The target is the UPF0102 protein NOR51B_33 from Cellvibrionales.

Target sequence: MRSEGNQWEIKAASFLRGHGLTIIVQNFTCPFGEIDLIGDDQGVIVFVEVRKRKRSRFGNAASSVGRAKQKKIIRSAAFYLQQHGAMADTHCRFDVIAYDVGADDPDTPKWLRSAFSANAMAHGYQTQ

Starting minibinder sequence: SPLTEAELKRKRALELAARVERQIEEIAPRVPSMSPAEKAAAKEALVDAFGRVFDARFELDEDDPELRDVLREISDLLLYIAKS

The predicted pose of the binder on its target:
Amino acid sequence: MRSEGNQWEIKAASFLRGHGLTIIVQNFTCPFGEIDLIGDDQGVIVFVEVRKRKRSRFGNAASSVGRAKQKKIIRSAAFYLQQHGAMADTHCRFDVIAYDVGADDPDTPKWLRSAFSANAMAHGYQTQ
Amino acid sequence: SPLTEAELKRKRALELAARVERQIEEIAPRVPSMSPAEKAAAKEALVDAFGRVFDARFELDEDDPELRDVLREISDLLLYIAKS
């Protein structure tokens, strides 16, 4: 039986597979934090944050990832890439899968491709 | 006149990089003779160094090849310790 904390990540992995991504790792953990999903989109490494968004008056304001969380994800991604032999020409990006808990169709997420970028790390690995 | 905020950040980042490079030079030749406890302590120190150098590079919002190279050196040493 799965914990309730993992159900959204499992849904996101299935959604991404249905859209052509290969899922490499679920729940990557390192000393700097966690990455919910790591995938491969035709040679591009995709680091995915899965969010259960709080509905806002104006739609998607709560789906954004704050700078502190972005930094943790980017640092964890840098650690992953270094530990797994990534090359200087490895392409990567950071996506968000956002579920709307109060929506009529809560199983269909919003997929925010390249939701944020790696600042200084981008020069060591190409981001899209 | 005093350094700007950006110049201070860069100076501190490069000073950190230099300290971490010396730490790497001290650790690396000792790995073959380290006990499991010593390897665990070295790993912890190198992970901390990675985080500090990464944070310093992230705050500069600018590519600095010395900081990039230090991050790679830390990771290579971590892999070396893990395989030893």

Every structure and effect described here is a model's prediction, plausible but not verified by measurement.

Q: What happens when Arg68, in the binder's third helix, is swapped to Ser?

A: Predicted binding is unchanged. Arg68 only grazes the target's Gly124, so little seems to be lost when serine leaves no lasting contact. The binder's Phe58 picks up the target's Ala120, to no evident benefit. The starting design remains the template, the best design so far, on which each step builds.

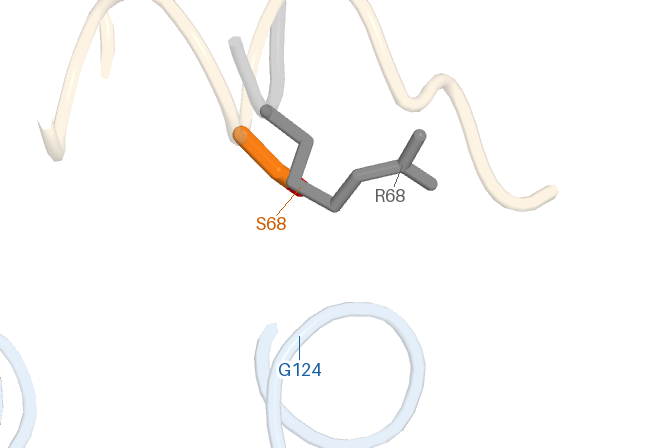
Binder Arg68 to Ser near the target's Gly124, with the old side chain gray, the new one orange and target residues blue. Only one of the repeated predictions is pictured each time, with dashes for its possible hydrogen bonds; the text follows the consensus of the predictions, so the two can differ.

Q: What about Phe54 to Leu and Phe58 to Leu in the binder's second helix, together with Arg72 to Lys in the third?

A: Predicted binding is improved, and all three swaps enter the template. Leu54 keeps the phenylalanine's contacts with the target's Arg75 and Ala78 but gives up Ile74 and Met121. Phe58 lay against the target's Arg67 and Lys71, whereas Leu58 just brushes Ile74 and Ala118. Lys72, like the arginine, touches the target only lightly, around Gln82.

Elsewhere, the binder's Leu71 meets the target's Gln82, and its Ser75 moves from Gln82 to Phe79 and Gln83. Smaller side chains may let the helices settle better, but no single swap can take the credit.

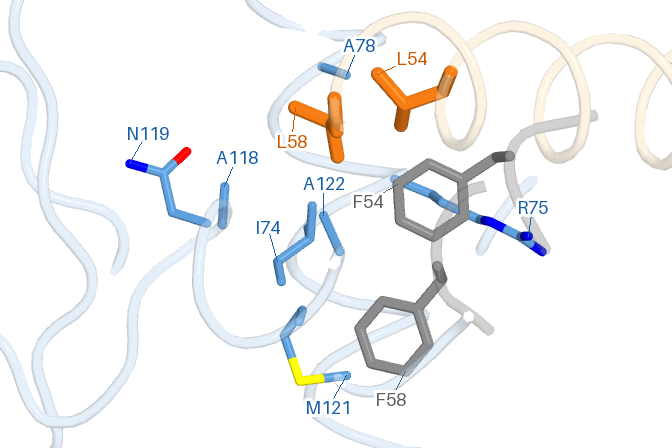
Binder Phe54 to Leu and Phe58 to Leu, with the target's Ile74, Arg75, Ala78 and Ala118.

Q: How does the binder respond to Ser75 to Asn, in its third helix?

A: Predicted binding is reduced. Serine sits against the target's Phe79 and Gln83 and hydrogen bonds to the latter, while asparagine keeps only Phe79. The binder's Asp76 also loses its hydrogen bond to Gln83, and its Leu79 comes away from the target's Phe79. The larger side chain may be crowding its neighbours off the surface.

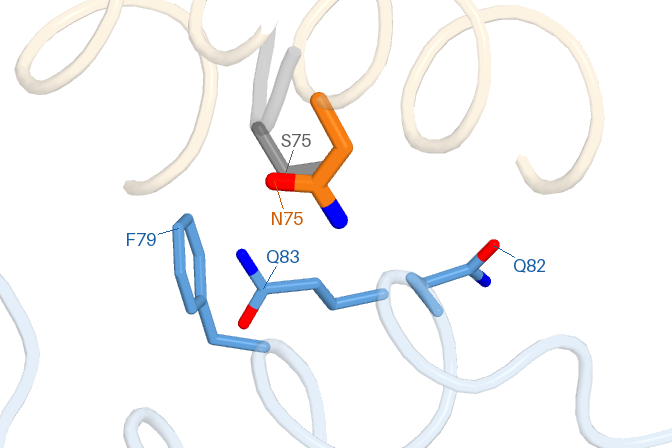
Binder Ser75 to Asn, with the target's Phe79, Gln82 and Gln83.

Q: What does swapping the binder's Leu54 to Gln do?

A: It sharply reduces predicted binding. Leucine rests on the target's Ala78 and Arg75, whose long side chain offers a nonpolar stem. With glutamine, the model cannot place the binder reliably. An amide probably pays for leaving water here without finding a partner in return.

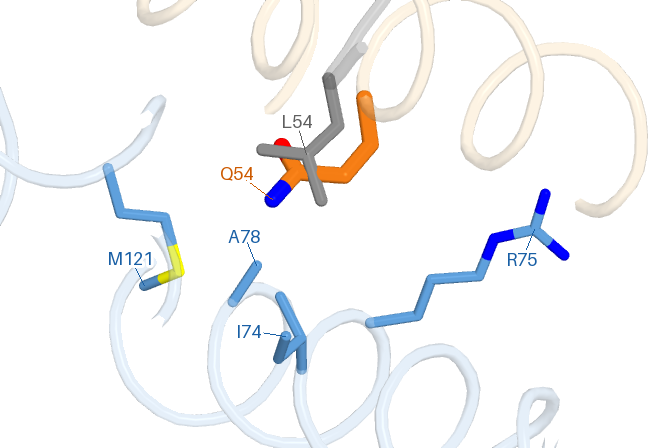
Binder Leu54 to Gln, with the target's Ile74, Arg75, Ala78 and Met121.

Q: And Phe50 to Leu, one turn earlier on the same binder helix?

A: Predicted binding is greatly reduced, and no dependable pose emerges. Phe50 covers a hydrophobic patch formed by the target's Phe32, Ala78 and Phe79. Leucine is also hydrophobic, so the likely shortfall is size and shape: it lacks a broad ring to set against the target's aromatic side chains.

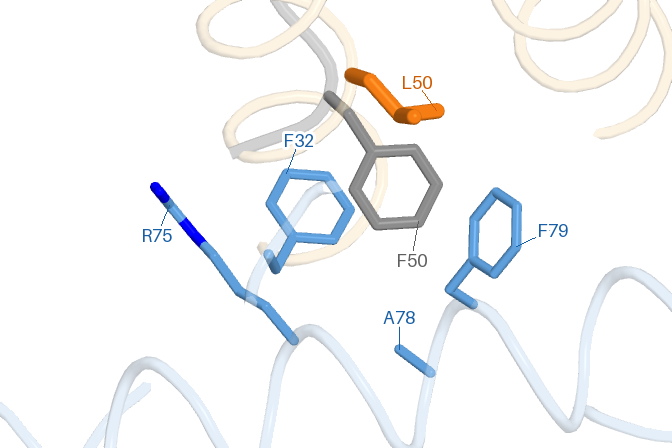
Binder Phe50 to Leu, with the target's Phe32, Arg75, Ala78 and Phe79.

Q: What follows from Leu78 to Lys, in the binder's third helix?

A: A large reduction in predicted binding. Leu78 leans on the target's Phe79, part of the patch that the binder's Phe50 covers. Lysine presumably brings a charge to a place better kept nonpolar, though the variant's pose is too uncertain to show this.

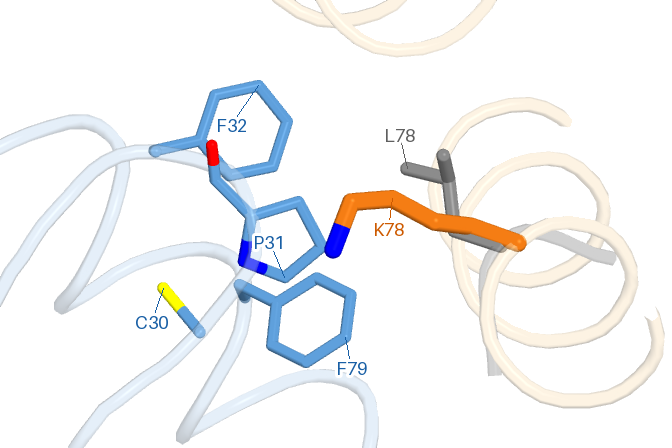
Binder Leu78 to Lys, laid onto the earlier design's pose, with the target's Pro31, Phe32 and Phe79.

Q: How does Asp55 to Glu, in the binder's second helix, fare?

A: Predicted binding is reduced. Both acids form a salt bridge with the target's Arg75, but with glutamate the binder's Leu78 loses touch with the target's Phe79. Fitting an extra methylene into the same bridge may shift the binder, although the contacts do not settle the cause.

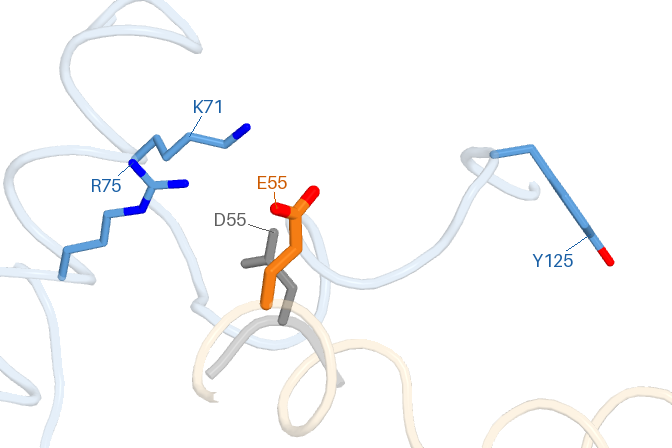
Binder Asp55 to Glu, with the target's Lys71, Arg75 and Tyr125.

Q: What if the binder's Ser75 goes to Leu?

A: That reduces predicted binding. Serine fits against the target's Phe79 and Gln83, while leucine leaves the binder's placement in doubt. A hydrophobic group might seem suited to Phe79, but polar asparagine and nonpolar leucine both fall short, which points to limited room.

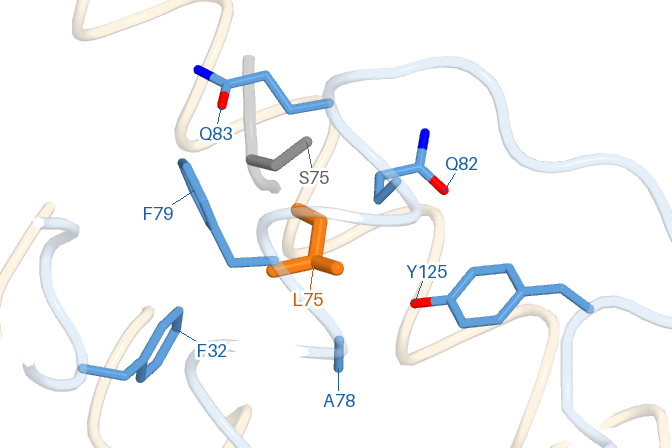
Binder Ser75 to Leu, with the target's Phe32, Ala78, Phe79, Gln82 and Gln83.

Q: What comes of combining Leu58 to Ala, Glu59 to Gln and Leu78 to Met in the binder?

A: Predicted binding is heavily reduced, with no trustworthy pose. In the template, Leu58 skims the target's Ile74 and Ala118, Glu59 has no regular partner, and Leu78 lies on the target's Phe79. The swaps remove bulk, drop a charge and exchange a branched side chain for a flexible one. This step cannot separate their effects.

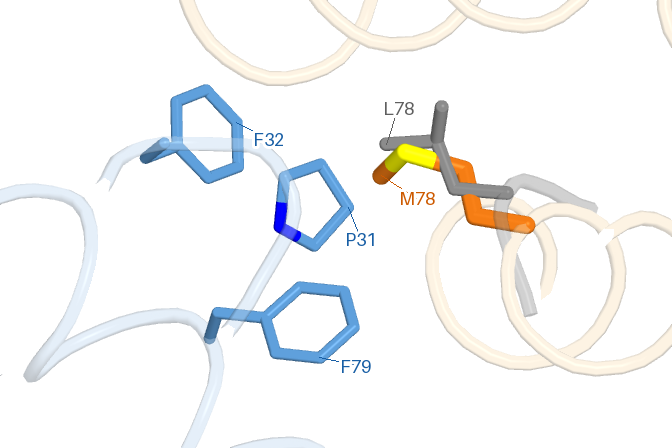
Binder Leu78 to Met, with the target's Pro31, Phe32 and Phe79.

Q: What is the effect of swapping the binder's Leu54 to Arg?

A: Predicted binding is reduced by a wide margin, and the model finds no convincing arrangement. In place of leucine's nonpolar contact with the target's Arg75 and Ala78, the swap would put a positive charge beside Arg75. Repulsion may thus add to the cost of burying a polar group.

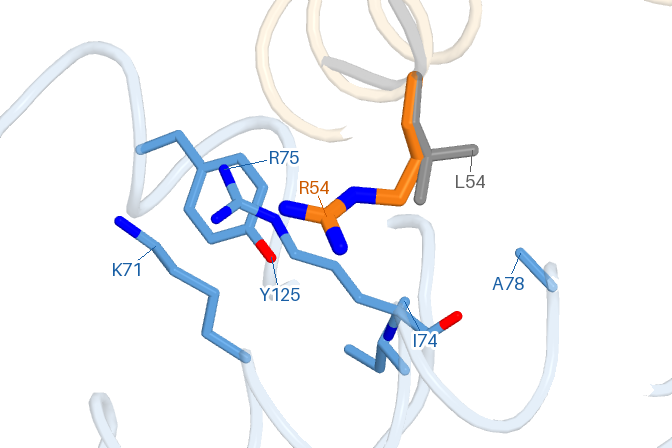
Binder Leu54 to Arg, laid onto the earlier design's pose, with the target's Lys71, Ile74, Arg75 and Ala78.

Q: Where does Glu59 to Tyr, in the binder's second helix, lead?

A: It leaves predicted binding about where it was. Glutamate has no lasting contact, whereas tyrosine reaches the target's Tyr125, and the binder's Leu58 settles on the target's Ala118. These contacts near the target's C-terminus apparently add little, and the template keeps Glu59.

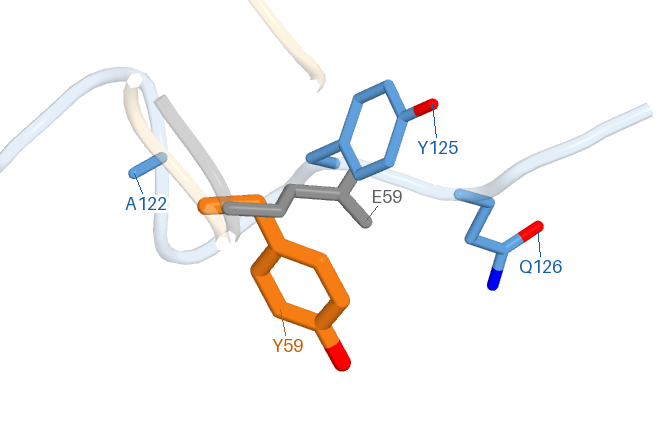
Binder Glu59 to Tyr, with the target's Ala122, Tyr125 and Gln126.

Q: What about the binder's Ser75 to Ala?

A: Predicted binding is essentially unchanged. Alanine stays on the target's Phe79 but loses serine's contact and hydrogen bond with Gln83, and the binder's Leu78 slips off Phe79. The hydrogen bond therefore looks dispensable. Since alanine is tolerated where asparagine and leucine are not, smallness seems to be the requirement. Serine stays in the template.

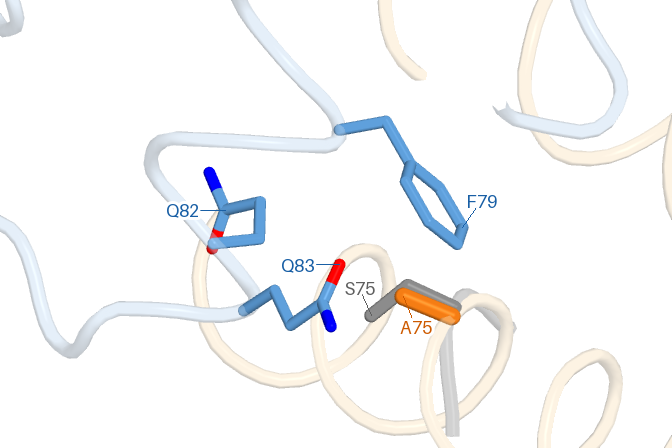
Binder Ser75 to Ala, with the target's Phe79, Gln82 and Gln83.

Q: What does Leu71 to Gly do in the binder's third helix?

A: Predicted binding is reduced. Leucine lies against the target's Gln82, which glycine hardly reaches, and the binder's Ser75 no longer nestles against the target's Gln83. Glycine also tends to loosen helices, so lost surface and a less stable helix may both contribute.

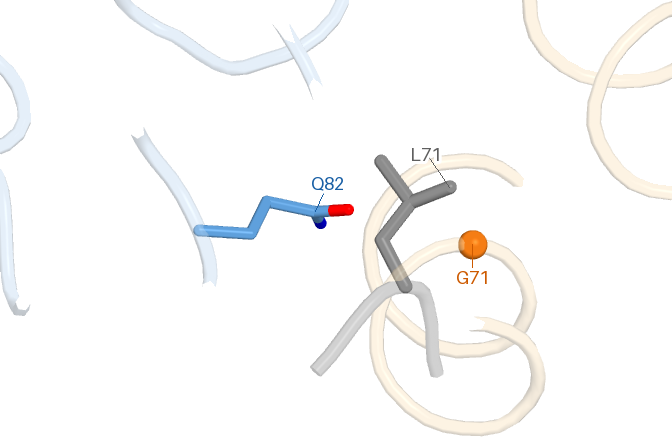
Binder Leu71 to Gly, with the target's Gln82.

Q: How does the binder's Leu54 to Glu turn out?

A: Predicted binding is reduced, though less severely than with glutamine or arginine. The pose is again uncertain, so nothing can be said to replace leucine's contacts with the target's Arg75 and Ala78. Attraction to Arg75 might soften the loss, but neutral, positive and negative polar groups all trail leucine, suggesting a site that needs hydrophobic contact.

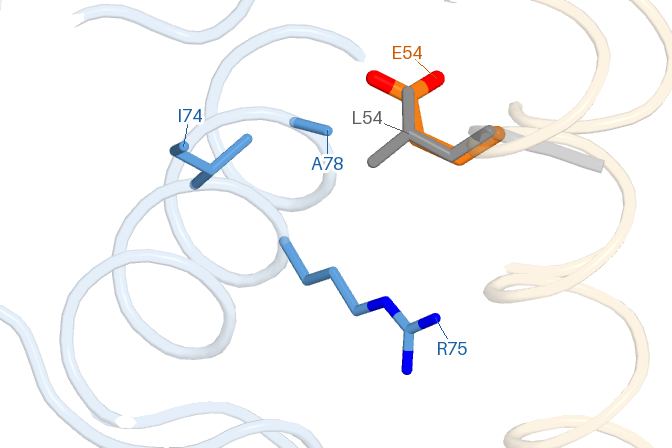
Binder Leu54 to Glu, with the target's Ile74, Arg75 and Ala78.

Q: What happens with Lys43 to Glu, in the binder's second helix?

A: Predicted binding is unchanged, and the swap is not kept. Lysine makes only glancing contact with the target's Pro31, and glutamate makes none that persists. Tolerance of a charge reversal suggests that this position lies outside the working interface.

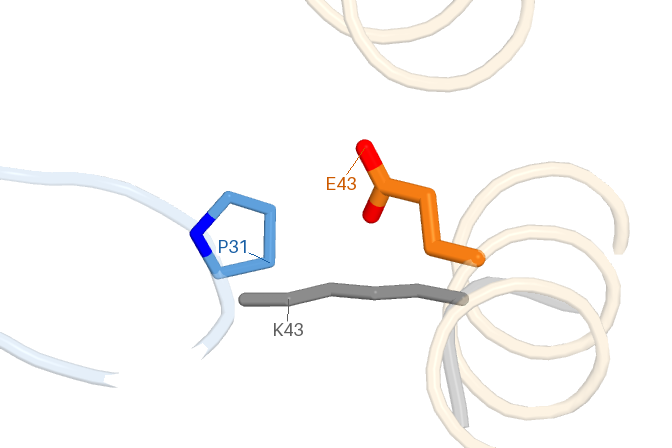
Binder Lys43 to Glu, with the target's Pro31.

Q: And Arg57 to Lys, further along that binder helix?

A: Predicted binding is improved, and Lys57 joins the template. Neither side chain holds a contact with the target, and both are positive, so local contacts do not explain the gain. The effect may be indirect, since the binder's Leu58 now rests on the target's Ala118, and its Arg68 on the target's Ala88.

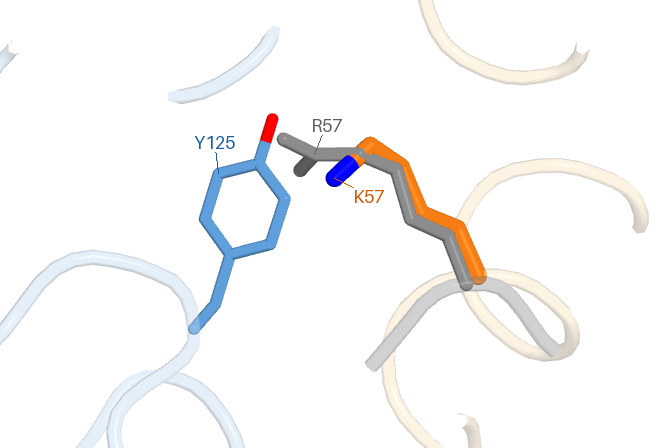
Binder Arg57 to Lys, with the target's Tyr125.

Q: What does the binder's Leu58 to Ala do on its own?

A: It reduces predicted binding. In this template, Leu58 sits on the target's Ala118 and makes a backbone hydrogen bond to Asn119. Alanine touches Asn119 and Ala120 instead, without that bond, and the binder's Leu54 also reaches Ala120. Leucine's bulk probably seats this target loop better. The swap may have contributed to the earlier loss alongside Gln59 and Met78, though the template then was different.

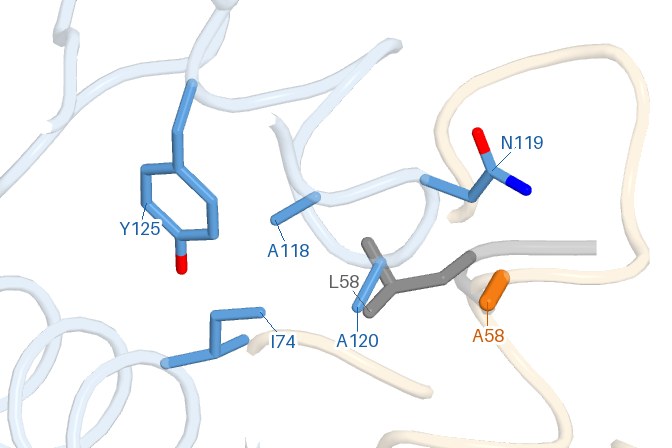
Binder Leu58 to Ala, with the target's Ile74, Ala118, Asn119 and Ala120.

Q: What results from Val47 to Lys, in the binder's second helix?

A: Predicted binding is improved, and the template takes Lys47. Valine touches the target's Phe32. Lysine keeps that contact, extends along Pro31 and hydrogen bonds to its backbone. The binder's Leu78 also gains Pro31, while its Arg68 leaves the target's Ala88. Lysine likely suits this loop because its carbon chain can cover the rings while its amine reaches a backbone carbonyl.

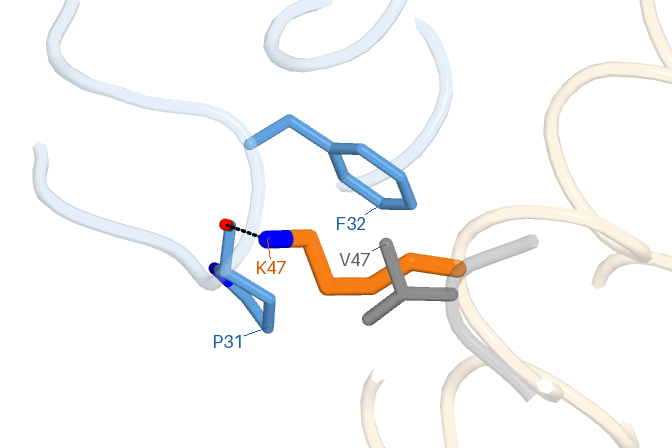
Binder Val47 to Lys, with the target's Pro31 and Phe32.

That template is the best design overall. It carries Val47 to Lys, Phe54 to Leu, Arg57 to Lys, Phe58 to Leu and Arg72 to Lys. Its predicted binding is greatly improved over the start, and its interface is modelled with confidence.

Final sequence: SPLTEAELKRKRALELAARVERQIEEIAPRVPSMSPAEKAAAKEALKDAFGRVLDAKLELDEDDPELRDVLKEISDLLLYIAKS

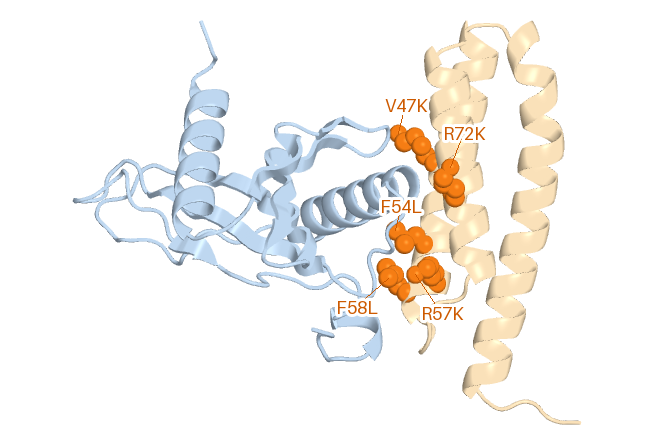
The final complex, with the target pale blue, the binder pale orange and side chains that differ from the start as orange spheres.

For this target, the predictions favor a hydrophobic centre built from the binder's second and third helices. They favor aromatic Phe50 over the target's Phe32, Ala78 and Phe79, nonpolar Leu54 on the target's Arg75 and Ala78, and Leu78 against the target's Pro31, Phe32 and Phe79. Between them, binder position 75 does best with a small side chain, serine or alanine.

Around that centre, the predictions favor short, acidic Asp55 paired with the target's Arg75, long Lys47 at the target's Pro31 loop, and leucines at binder positions 58 and 71 against the target's Ala118 and Gln82. The binder's Lys72, Asp76 and Leu79 complete the contact with the target's Gln82, Gln83 and Phe79, though none is tested alone. Lysine is preferred to arginine at binder position 57 for unclear reasons, and positions 43, 59 and 68 tolerate the single swaps tried.

In the binder, the predictions argue against shrinking Phe50, putting polar or charged groups at 54, placing lysine at 78, enlarging Ser75, lengthening Asp55, and trimming Leu58 or Leu71.